Substitutions in a minibinder against a Xanthocytophaga AraC family regulator

The target is an AraC family transcriptional regulator from Xanthocytophaga, possibly a single domain of it.

Target sequence: MEYNLTIFADYFQIEIEDSNSIASHMPKFDKEEMTSLLSVGKGVLNVFTVRNMNVPLKIAVLAIKPDIDIKEYDQVVEASITISSGILSIYNAMEYPDNLLEFRIPAGIYQALIGYQGLDTISEDGLEGNDAYTVFLWQNDTSIEKKIIKEWVNSPY

Starting binder sequence: LSELIKSMTPEQKEDLLALIRSFADFVAEQGGTVSDYDFNLFKGHLKNFFRGVRRAQAAAEAARQ

Predicted structure:
């Protein structure tokens, strides 16, 4: 399944979560989180963006880990998210009262690849750009820790 | 906001303080200044944190019904 969305990245963030997640993850404001552009909790993937605007987001729910072309991305990060509810939720702060997007997916442990594109295309005022974000999800009973697979060359951190 | 903070569990209050401390430590590492981007990310973390607190309180209230 593949969803092509436009999400307002309020405060430069797209929060993707298990609908039943009630525990705050404990982000650690440090160079590692800022470099990875991702904050991870058990039922949370909080994707950091380079624009505080409506940005393209692709969610791909796959049967197995995709063989992606790393050259097409400025950054690639791997992580895990547990979807215990069977509902993946994404907050879109600009579409009130329909600010919550929900997608039914099989309940379980997911591994993820997060791809970042167009990170160096942002205008001087920060409002325009061709930045785009992709989240690939597939079920795997082994939860993995966050790891930067390809680091953005021009990361300011 | 103050009413929400008053109703937080000790664990939630410790988590809030840890988040604030981690940002303060990051600011110190950057020489005492922050970019607008860094500050916006911190505000976003706070927004998400308080959303989680409200959801946990609602779940706890529902369990008592």
């Amino acid at each position: 399944m593949e969803y092509n969305l436009t999400i307002f990245a309020d405060y430069f963030q797209i929060e993707i979560e298990d609908s039943n997640s009630i525990a705050s993850h404990m982000p650690k404001f440090d160079k590692e989180e800022m470099t990875s552009l991702l904050s991870v909790g058990k039922g949370v993937l909080n994707v950091f963006t380079v624009r505080n605007m409506n940005v393209p987001l692709k969610i791909a729910v796959l049967a197995i880990k995709p063989d992606i072309d790393i050259k097409e991305y400025d950054q690639v990060v791997e992580a895990s998210i547990t979807i215990s509810s069977g509902i993946l939720s994404i907050y879109n702060a600009m579409e009130y009262p329909d600010n919550l997007l929900e997608f039914r997916i099989p309940a379980g442990i997911y591994q993820a690849l997060i791809g970042y594109q167009g990170l160096d295309t942002i205008s001087e005022d920060g409002l325009e750009g061709n930045d785009a974000y992709t989240v690939f999800l597939w079920q795997n009973d082994t939860s993995i820790e966050k790891k930067i697979i390809k680091e953005w060359v021009n990361s300011p951190y | 906001l103050s009413e929400l903070i008053k109703s937080m569990t000790p664990e939630q209050k410790e988590d809030l303080l840890a988040l604030i401390r981690s940002f303060a430590d990051f600011v110190a590492e950057q020489g005492g200044t922050v970019s607008d981007y860094d500050f916006n990310l911190f505000k976003g973390h706070l927004k998400n944190f308080f959303r989680g607190v409200r959801r946990a309180q609602a779940a706890a209230e529902a369990a008592r019904q």

All structures and binding effects here are computed predictions, not laboratory measurements.

The first variant applies K43E+G44E to the starting binder, which serves as the template, the best design so far. In binder helix 3, K43 rests against target Y11, and G44 grazes target Y11 and Q13. Adding K43E+G44E should make binding much weaker. No reliable pose emerges. Glutamate may crowd the space glycine leaves open, and both new charges may be repelled by target D10.

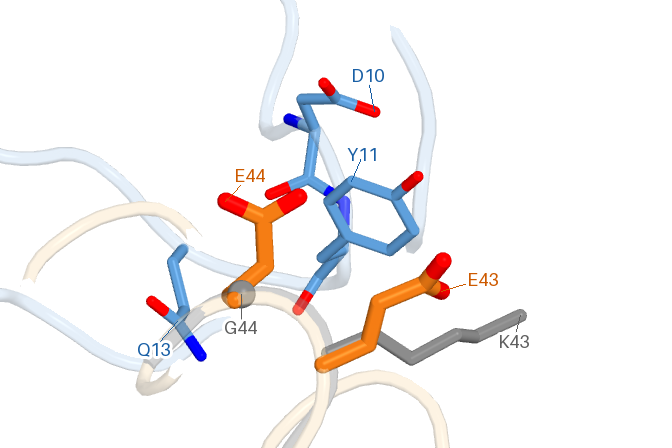
K43E+G44E laid onto the template's pose near target D10, Y11 and Q13, with old side chains gray, new ones orange and target residues blue. In every panel, a dashed line is a polar contact in that particular model; the discussion ignores those that don't recur across predictions.

Next is D15I+F26K+N40F. In binder helix 2, D15 touches target M26, while F26 lies against target F29, D30, M34 and Y157. In helix 3, N40 meets target Y11 and F12. When this variant is modeled, the complex is strongly destabilized. Its placement is uncertain. Putting a charge where F26 covers a largely nonpolar patch is a plausible cause, though the other substitutions may contribute.

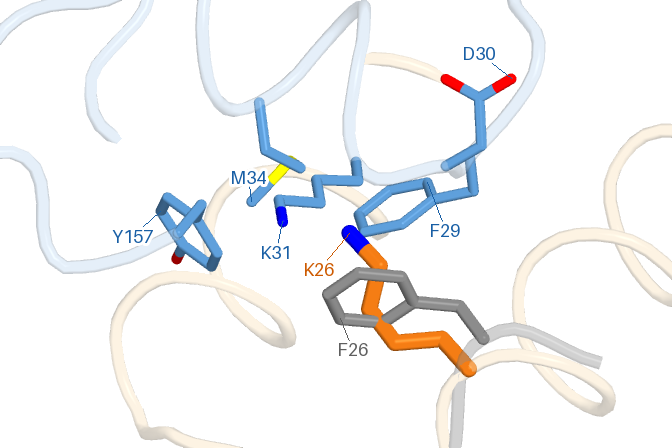
F26K laid onto the template's pose beside target F29, D30, M34 and Y157.

F26E+K43Y replaces the same binder phenylalanine and the lysine resting on target Y11. It is likely a large setback. Y43 still meets Y11, but E26 retains only target F29, and binder H45 loses its hydrogen bond to target E33. Glutamate probably covers the patch poorly and may repel target D30.

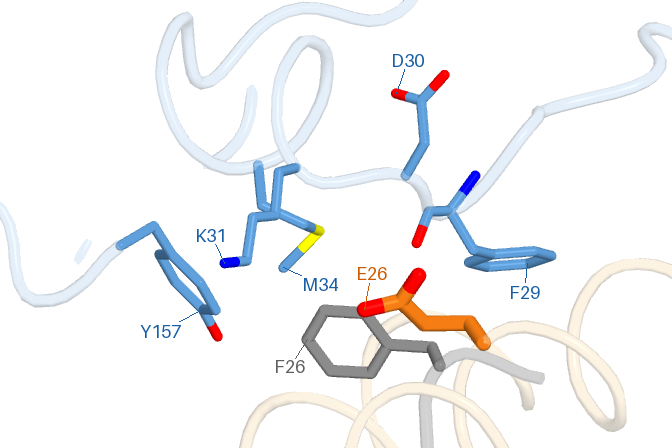
F26E with target F29, D30, M34 and Y157.

F23Y+Y37Q+L41I changes binder helices 2 and 3. F23 touches target F29. Y37 packs against target F12, M34 and Y157 and hydrogen-bonds to the T49 backbone. L41 nestles among target F12, Q13, F29, M34 and F48, its backbone bonded to Q13. With these substitutions applied, binding is presumably reduced. Y23 and I41 preserve most of the old contacts. Q37 keeps F12 and T49 but gives up M34 and Y157, and binder R55 loses its bonds to the target backbone. The missing tyrosine ring may account for the decline.

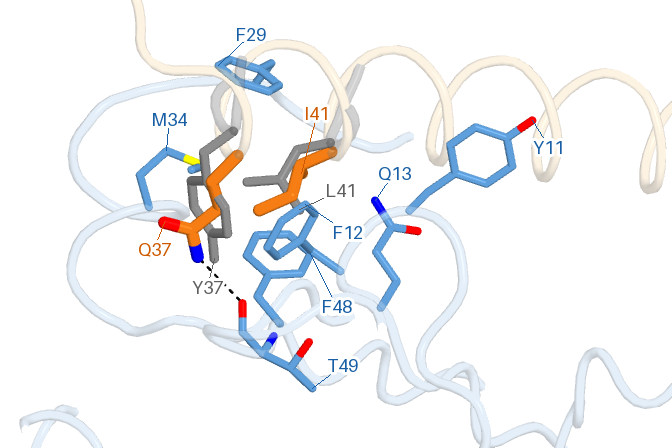
Y37Q and L41I with target F12, Q13, F29, M34, F48 and T49.

L41F+K47V replaces that central leucine and binder K47, which forms a salt bridge with target D10 and leans on Y11. The variant's predicted interaction loses strength against the template. F41 reaches the same neighbors as leucine, while V47 touches target Y11 and A93 but cannot pair with D10. The bond from binder H45 to target E33 also disappears. Both the lost charge and the added bulk could matter.

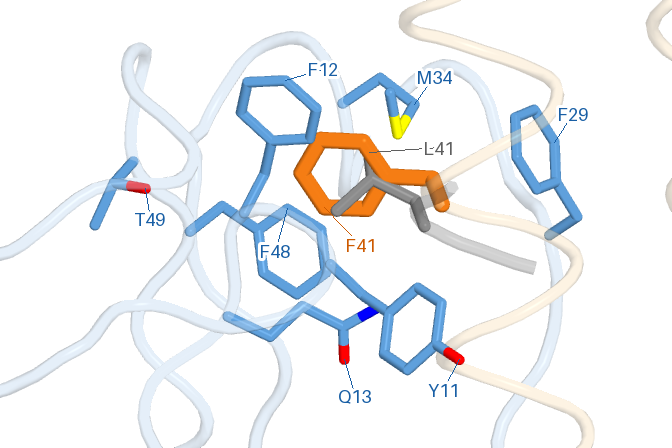
L41F among target F12, Q13, F29, M34 and F48.

D15K+L41F pairs the same phenylalanine with a charge reversal at binder D15, which touches target M26. Adding D15K+L41F should make binding much weaker. K15 only brushes target A23. F41 keeps the pocket contacts, but binder H45, N48 and R55 lose links to target E33, E15 and S19, respectively. The larger ring may nudge helix 3, although the contacts do not explain so large a drop.

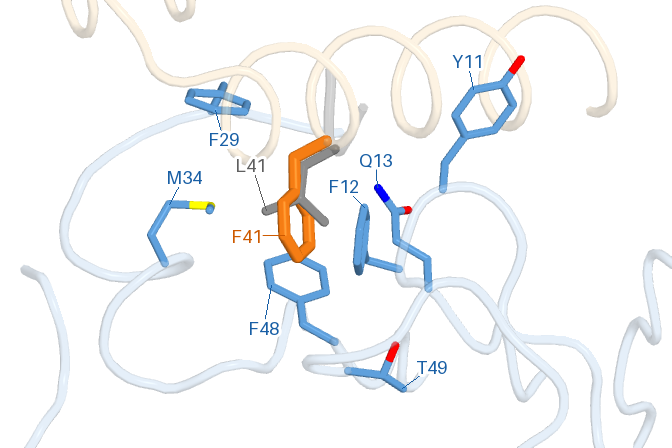
L41F with target Y11, F12, Q13, F29, M34 and F48.

Y37K+L41F combines the pocket substitution with replacement of the binder tyrosine spanning target F12, M34, T49 and Y157. When it is modeled, the complex is destabilized. K37 holds only F12, while F41 again keeps leucine's neighbors. Lysine seems a poor stand-in for the ring. L41F is never tested alone, but its recurring poor showing suggests that extra bulk does not help this pocket.

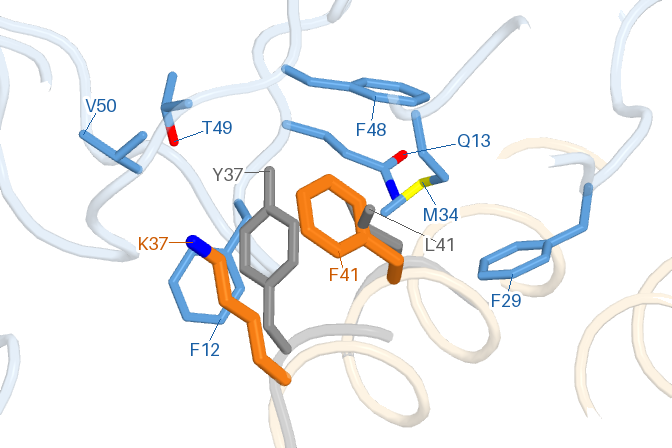
Y37K and L41F with target F12, Q13, F29, M34, F48 and T49.

F26I+Y37L+R55Y replaces both binder rings that contact target M34 and Y157. It also replaces R55, which pairs with target E17 and bonds to the backbone of S19 and S21. This is likely a major setback. The binder finds no dependable pose. The smaller aliphatic side chains may cover too little surface, and tyrosine cannot supply a salt bridge.

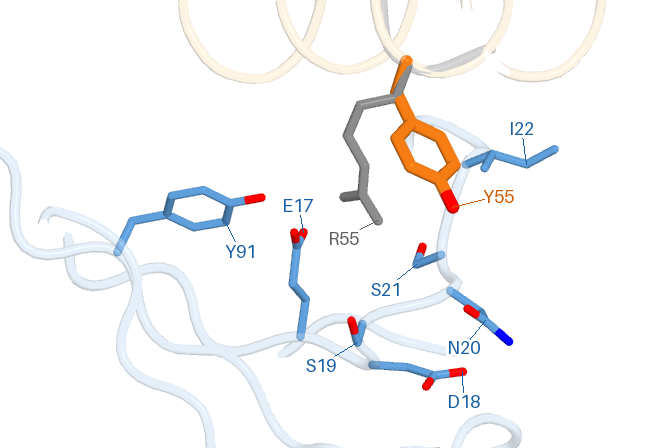
R55Y laid onto the template's pose near target E17, S19 and S21.

In N40F+F49P+A56L, all in binder helix 3, N40 lies against target Y11 and F12, while F49 and A56 just graze target S24 and I22, respectively. With these substitutions applied, binding is presumably much reduced. The modeled placement is unreliable. Proline lacks the amide hydrogen a helix needs and may distort this one, and F40 could be too large for its site.

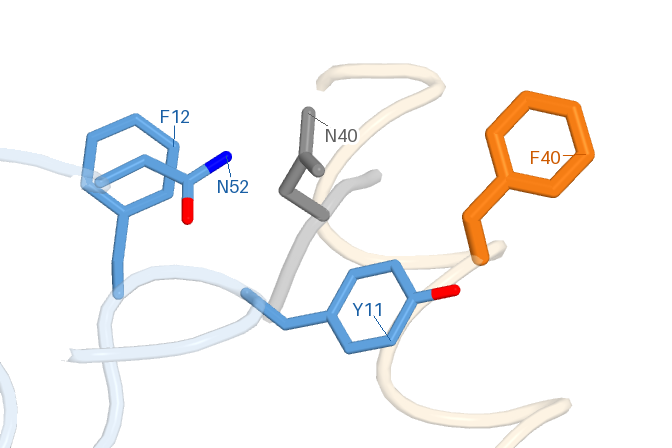
N40F laid onto the template's pose beside target Y11, F12 and N52.

L41I+H45K alters the pocket leucine and binder H45, one turn away, which packs against target P27, F29 and F48 and hydrogen-bonds to E33. The variant's predicted interaction gains strength over the template. K45 stays against F29, forms a salt bridge with E33, and hydrogen-bonds to target S39 and the K28 backbone. I41 keeps the pocket contacts except F12, and binder L19 now meets target K28 and F29. A flexible, positive side chain appears to suit this acidic, polar site, though lysine's share cannot be separated from isoleucine's. Both substitutions carry forward into the new template.

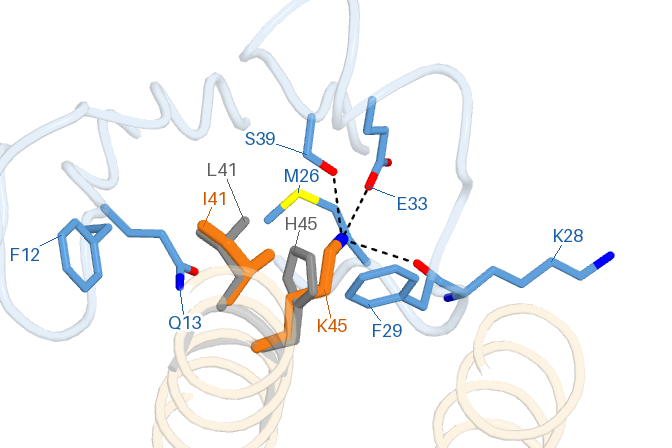
L41I and H45K with target Q13, K28, F29, E33 and S39.

F26L+F49E follows. In this template, binder F26 touches target F29, K31 and M34, and F49 has no steady target contact. Adding F26L+F49E should make binding much weaker. No trustworthy pose results. Leucine may not replace the flat ring at 26, and a negative charge at 49 may be unwelcome on this acid-rich target.

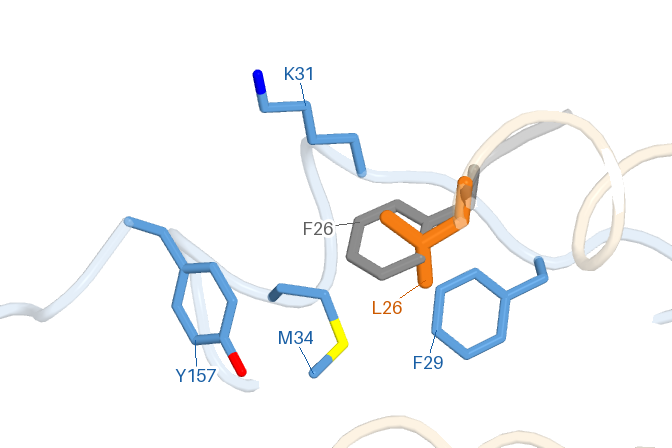
F26L laid onto the template's pose near target F29, K31, M34 and Y157.

D38K+F49R changes that same phenylalanine at 49 and binder D38, which packs against and hydrogen-bonds to target Y157. When it is modeled, the complex is destabilized. R49 reaches target S24 and bonds to the backbone of H25 and M26. K38 trades Y157 for M34, and binder Y37 loses M34. The new bonds apparently do not make up for losing the Y157 link or the ring at 49.

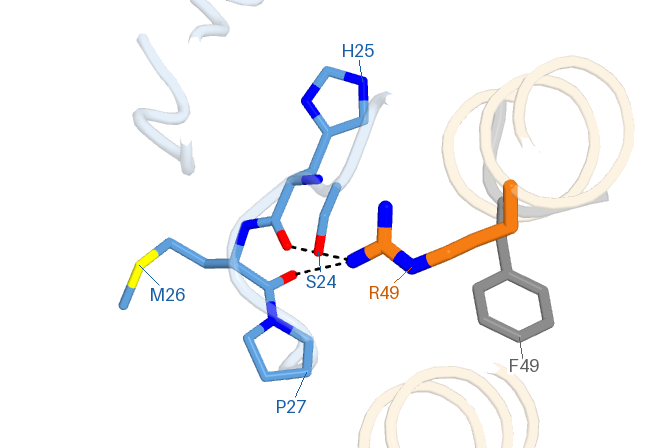
F49R beside target S24, H25, M26 and P27.

D15N+S22A+R55K makes three modest changes to the binder. D15 touches target P27. S22 lies against target K28 and F29 and bonds to the F29 backbone. R55 pairs with target E17 and bonds to the S19 backbone. The combination is likely an improvement. K55 keeps both links and also packs against S21 and bonds to its backbone. A22 retains the packing without the hydrogen bond, and N15 only skims P27. Binder F26 regains target D30 and Y157, while K45 exchanges its bond to target S39 for one to Q13. Alanine's preference for helices, one less negative charge and the fit of K55 could each help. All three enter the template.

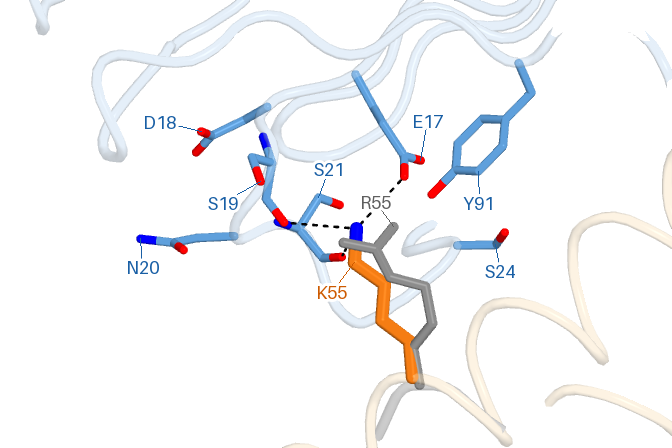
R55K with target E17, S19 and S21.

F42W+F49Q replaces binder F42, which packs against target F29, and F49, which grazes target S24. With it applied, binding is presumably greatly reduced. The pose is too uncertain to assign contacts. Tryptophan may overcrowd the space around F29, or the ring at 49 may support the binder's own fold.

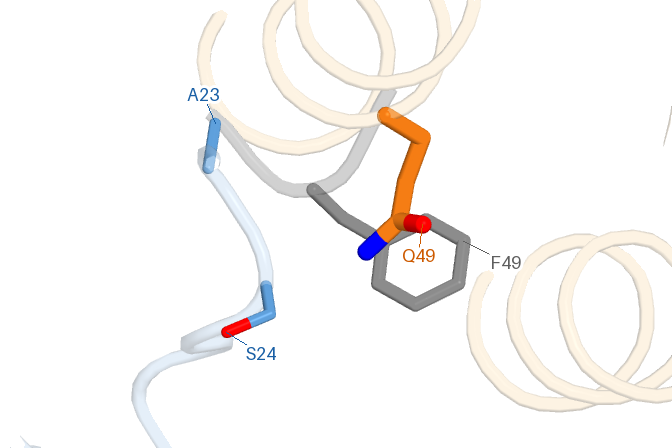
F49Q near target A23 and S24.

S2I+Q12E changes positions in binder helices 1 and 2 that have no lasting contact with the target. The variant's predicted interaction keeps about the strength of the template. Neither new residue engages the target, which probably explains the tolerance, although binder F26 slips off target Y157. The template is unchanged.

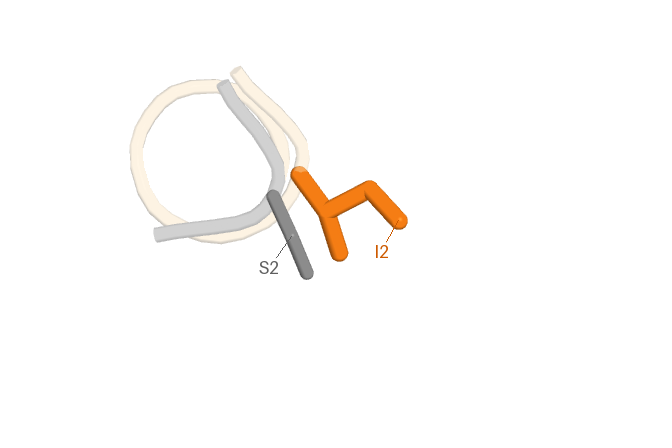
S2I, with no target residue close enough to draw.

F26W+I41T+R51D alters three binder contact points. F26 covers target F29, D30, M34 and Y157, I41 fills the pocket lined by target F12, F29, M34 and F48, and R51 pairs with target E15 and rests on Y91. Adding these substitutions should make binding much weaker. W26 keeps its patch and adds target K31. T41 retains only M34 and the backbone bond to Q13. D51 touches target Y96 but loses E15 and Y91, and binder K47 parts from target D10. An underfilled pocket and a reversed charge are the likelier causes, so tryptophan's own effect remains unclear.

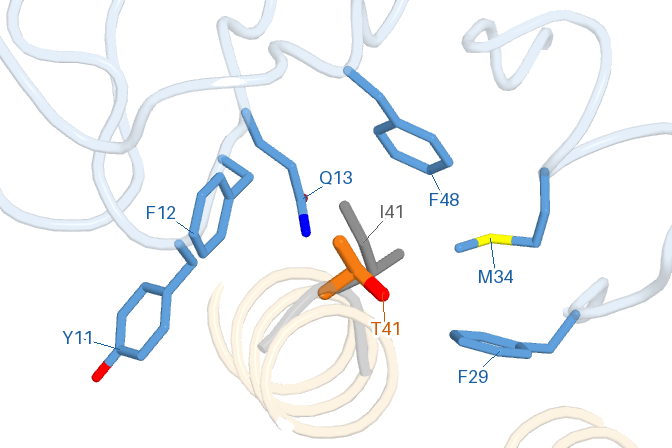
I41T among target F12, Q13, F29, M34 and F48.

Q12E+F49Y changes binder Q12, which has no steady target contact, and F49, which just brushes target S24. When it is modeled, the complex is essentially unaffected. Neither new side chain holds a target contact, and binder K47 gains a salt bridge to target D98 without evident benefit. Tyrosine's tolerance, set against the losing variants with proline, glutamate, arginine or glutamine at 49, hints that a ring helps there for reasons the target contacts do not reveal. The template stays as it is.

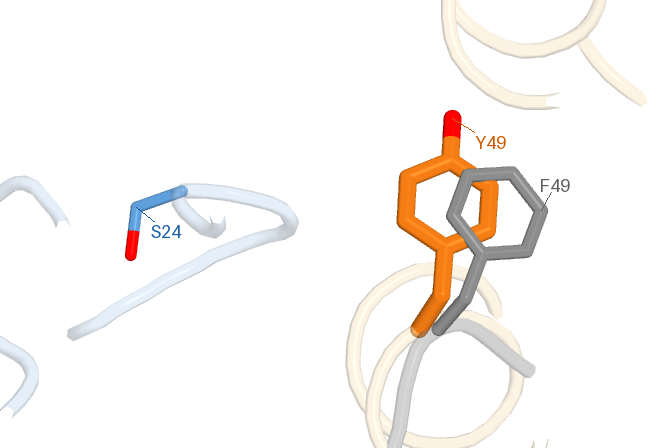
F49Y near target S24.

The best design carries D15N+S22A+L41I+H45K+R55K. It has a confidently modeled interface and is predicted to bind much more strongly than the starting binder.

Final binder sequence: LSELIKSMTPEQKENLLALIRAFADFVAEQGGTVSDYDFNIFKGKLKNFFRGVRKAQAAAEAARQ

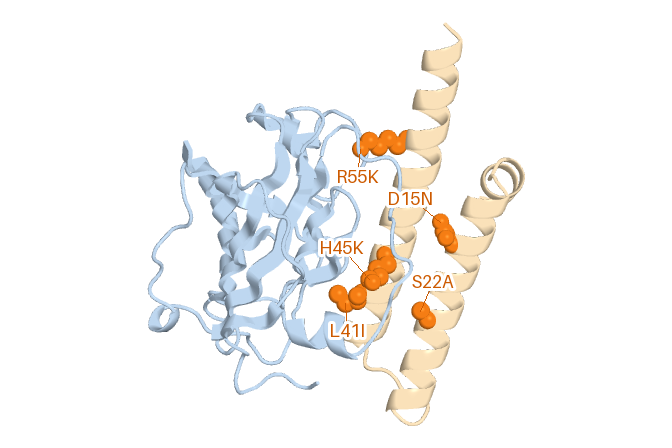
The final complex, with the target pale blue, the binder pale orange and side chains that differ from the start shown as orange spheres.

The predictions favor a nonpolar center built around target F12, F29, M34 and F48, although every substitution was tested alongside others. Binder position 41 suits a medium aliphatic side chain, isoleucine in the best design, and variants with phenylalanine or threonine there fare worse. F26 and Y37 are best left as they are, with F23 and F42 against target F29 and a small A22 nearby. Binder D38 supplies a hydrogen bond to target Y157, and N40 and K43 lie along target Y11.

Around that center, the predictions favor positive side chains on helix 3 facing the target's acids: binder K45 with E33, K47 with D10, R51 with E15, R54 with E95 and K55 with E17. Positive charge is not favored everywhere, since variants with lysine at binder 15, 26, 37 or 38 all lose ground. The models also argue for keeping an aromatic ring at 49 and avoiding acids at 26, 43, 44 or 51, large rings at 40, tryptophan at 42 and proline within helix 3. Binder positions 2 and 12 appear tolerant of change.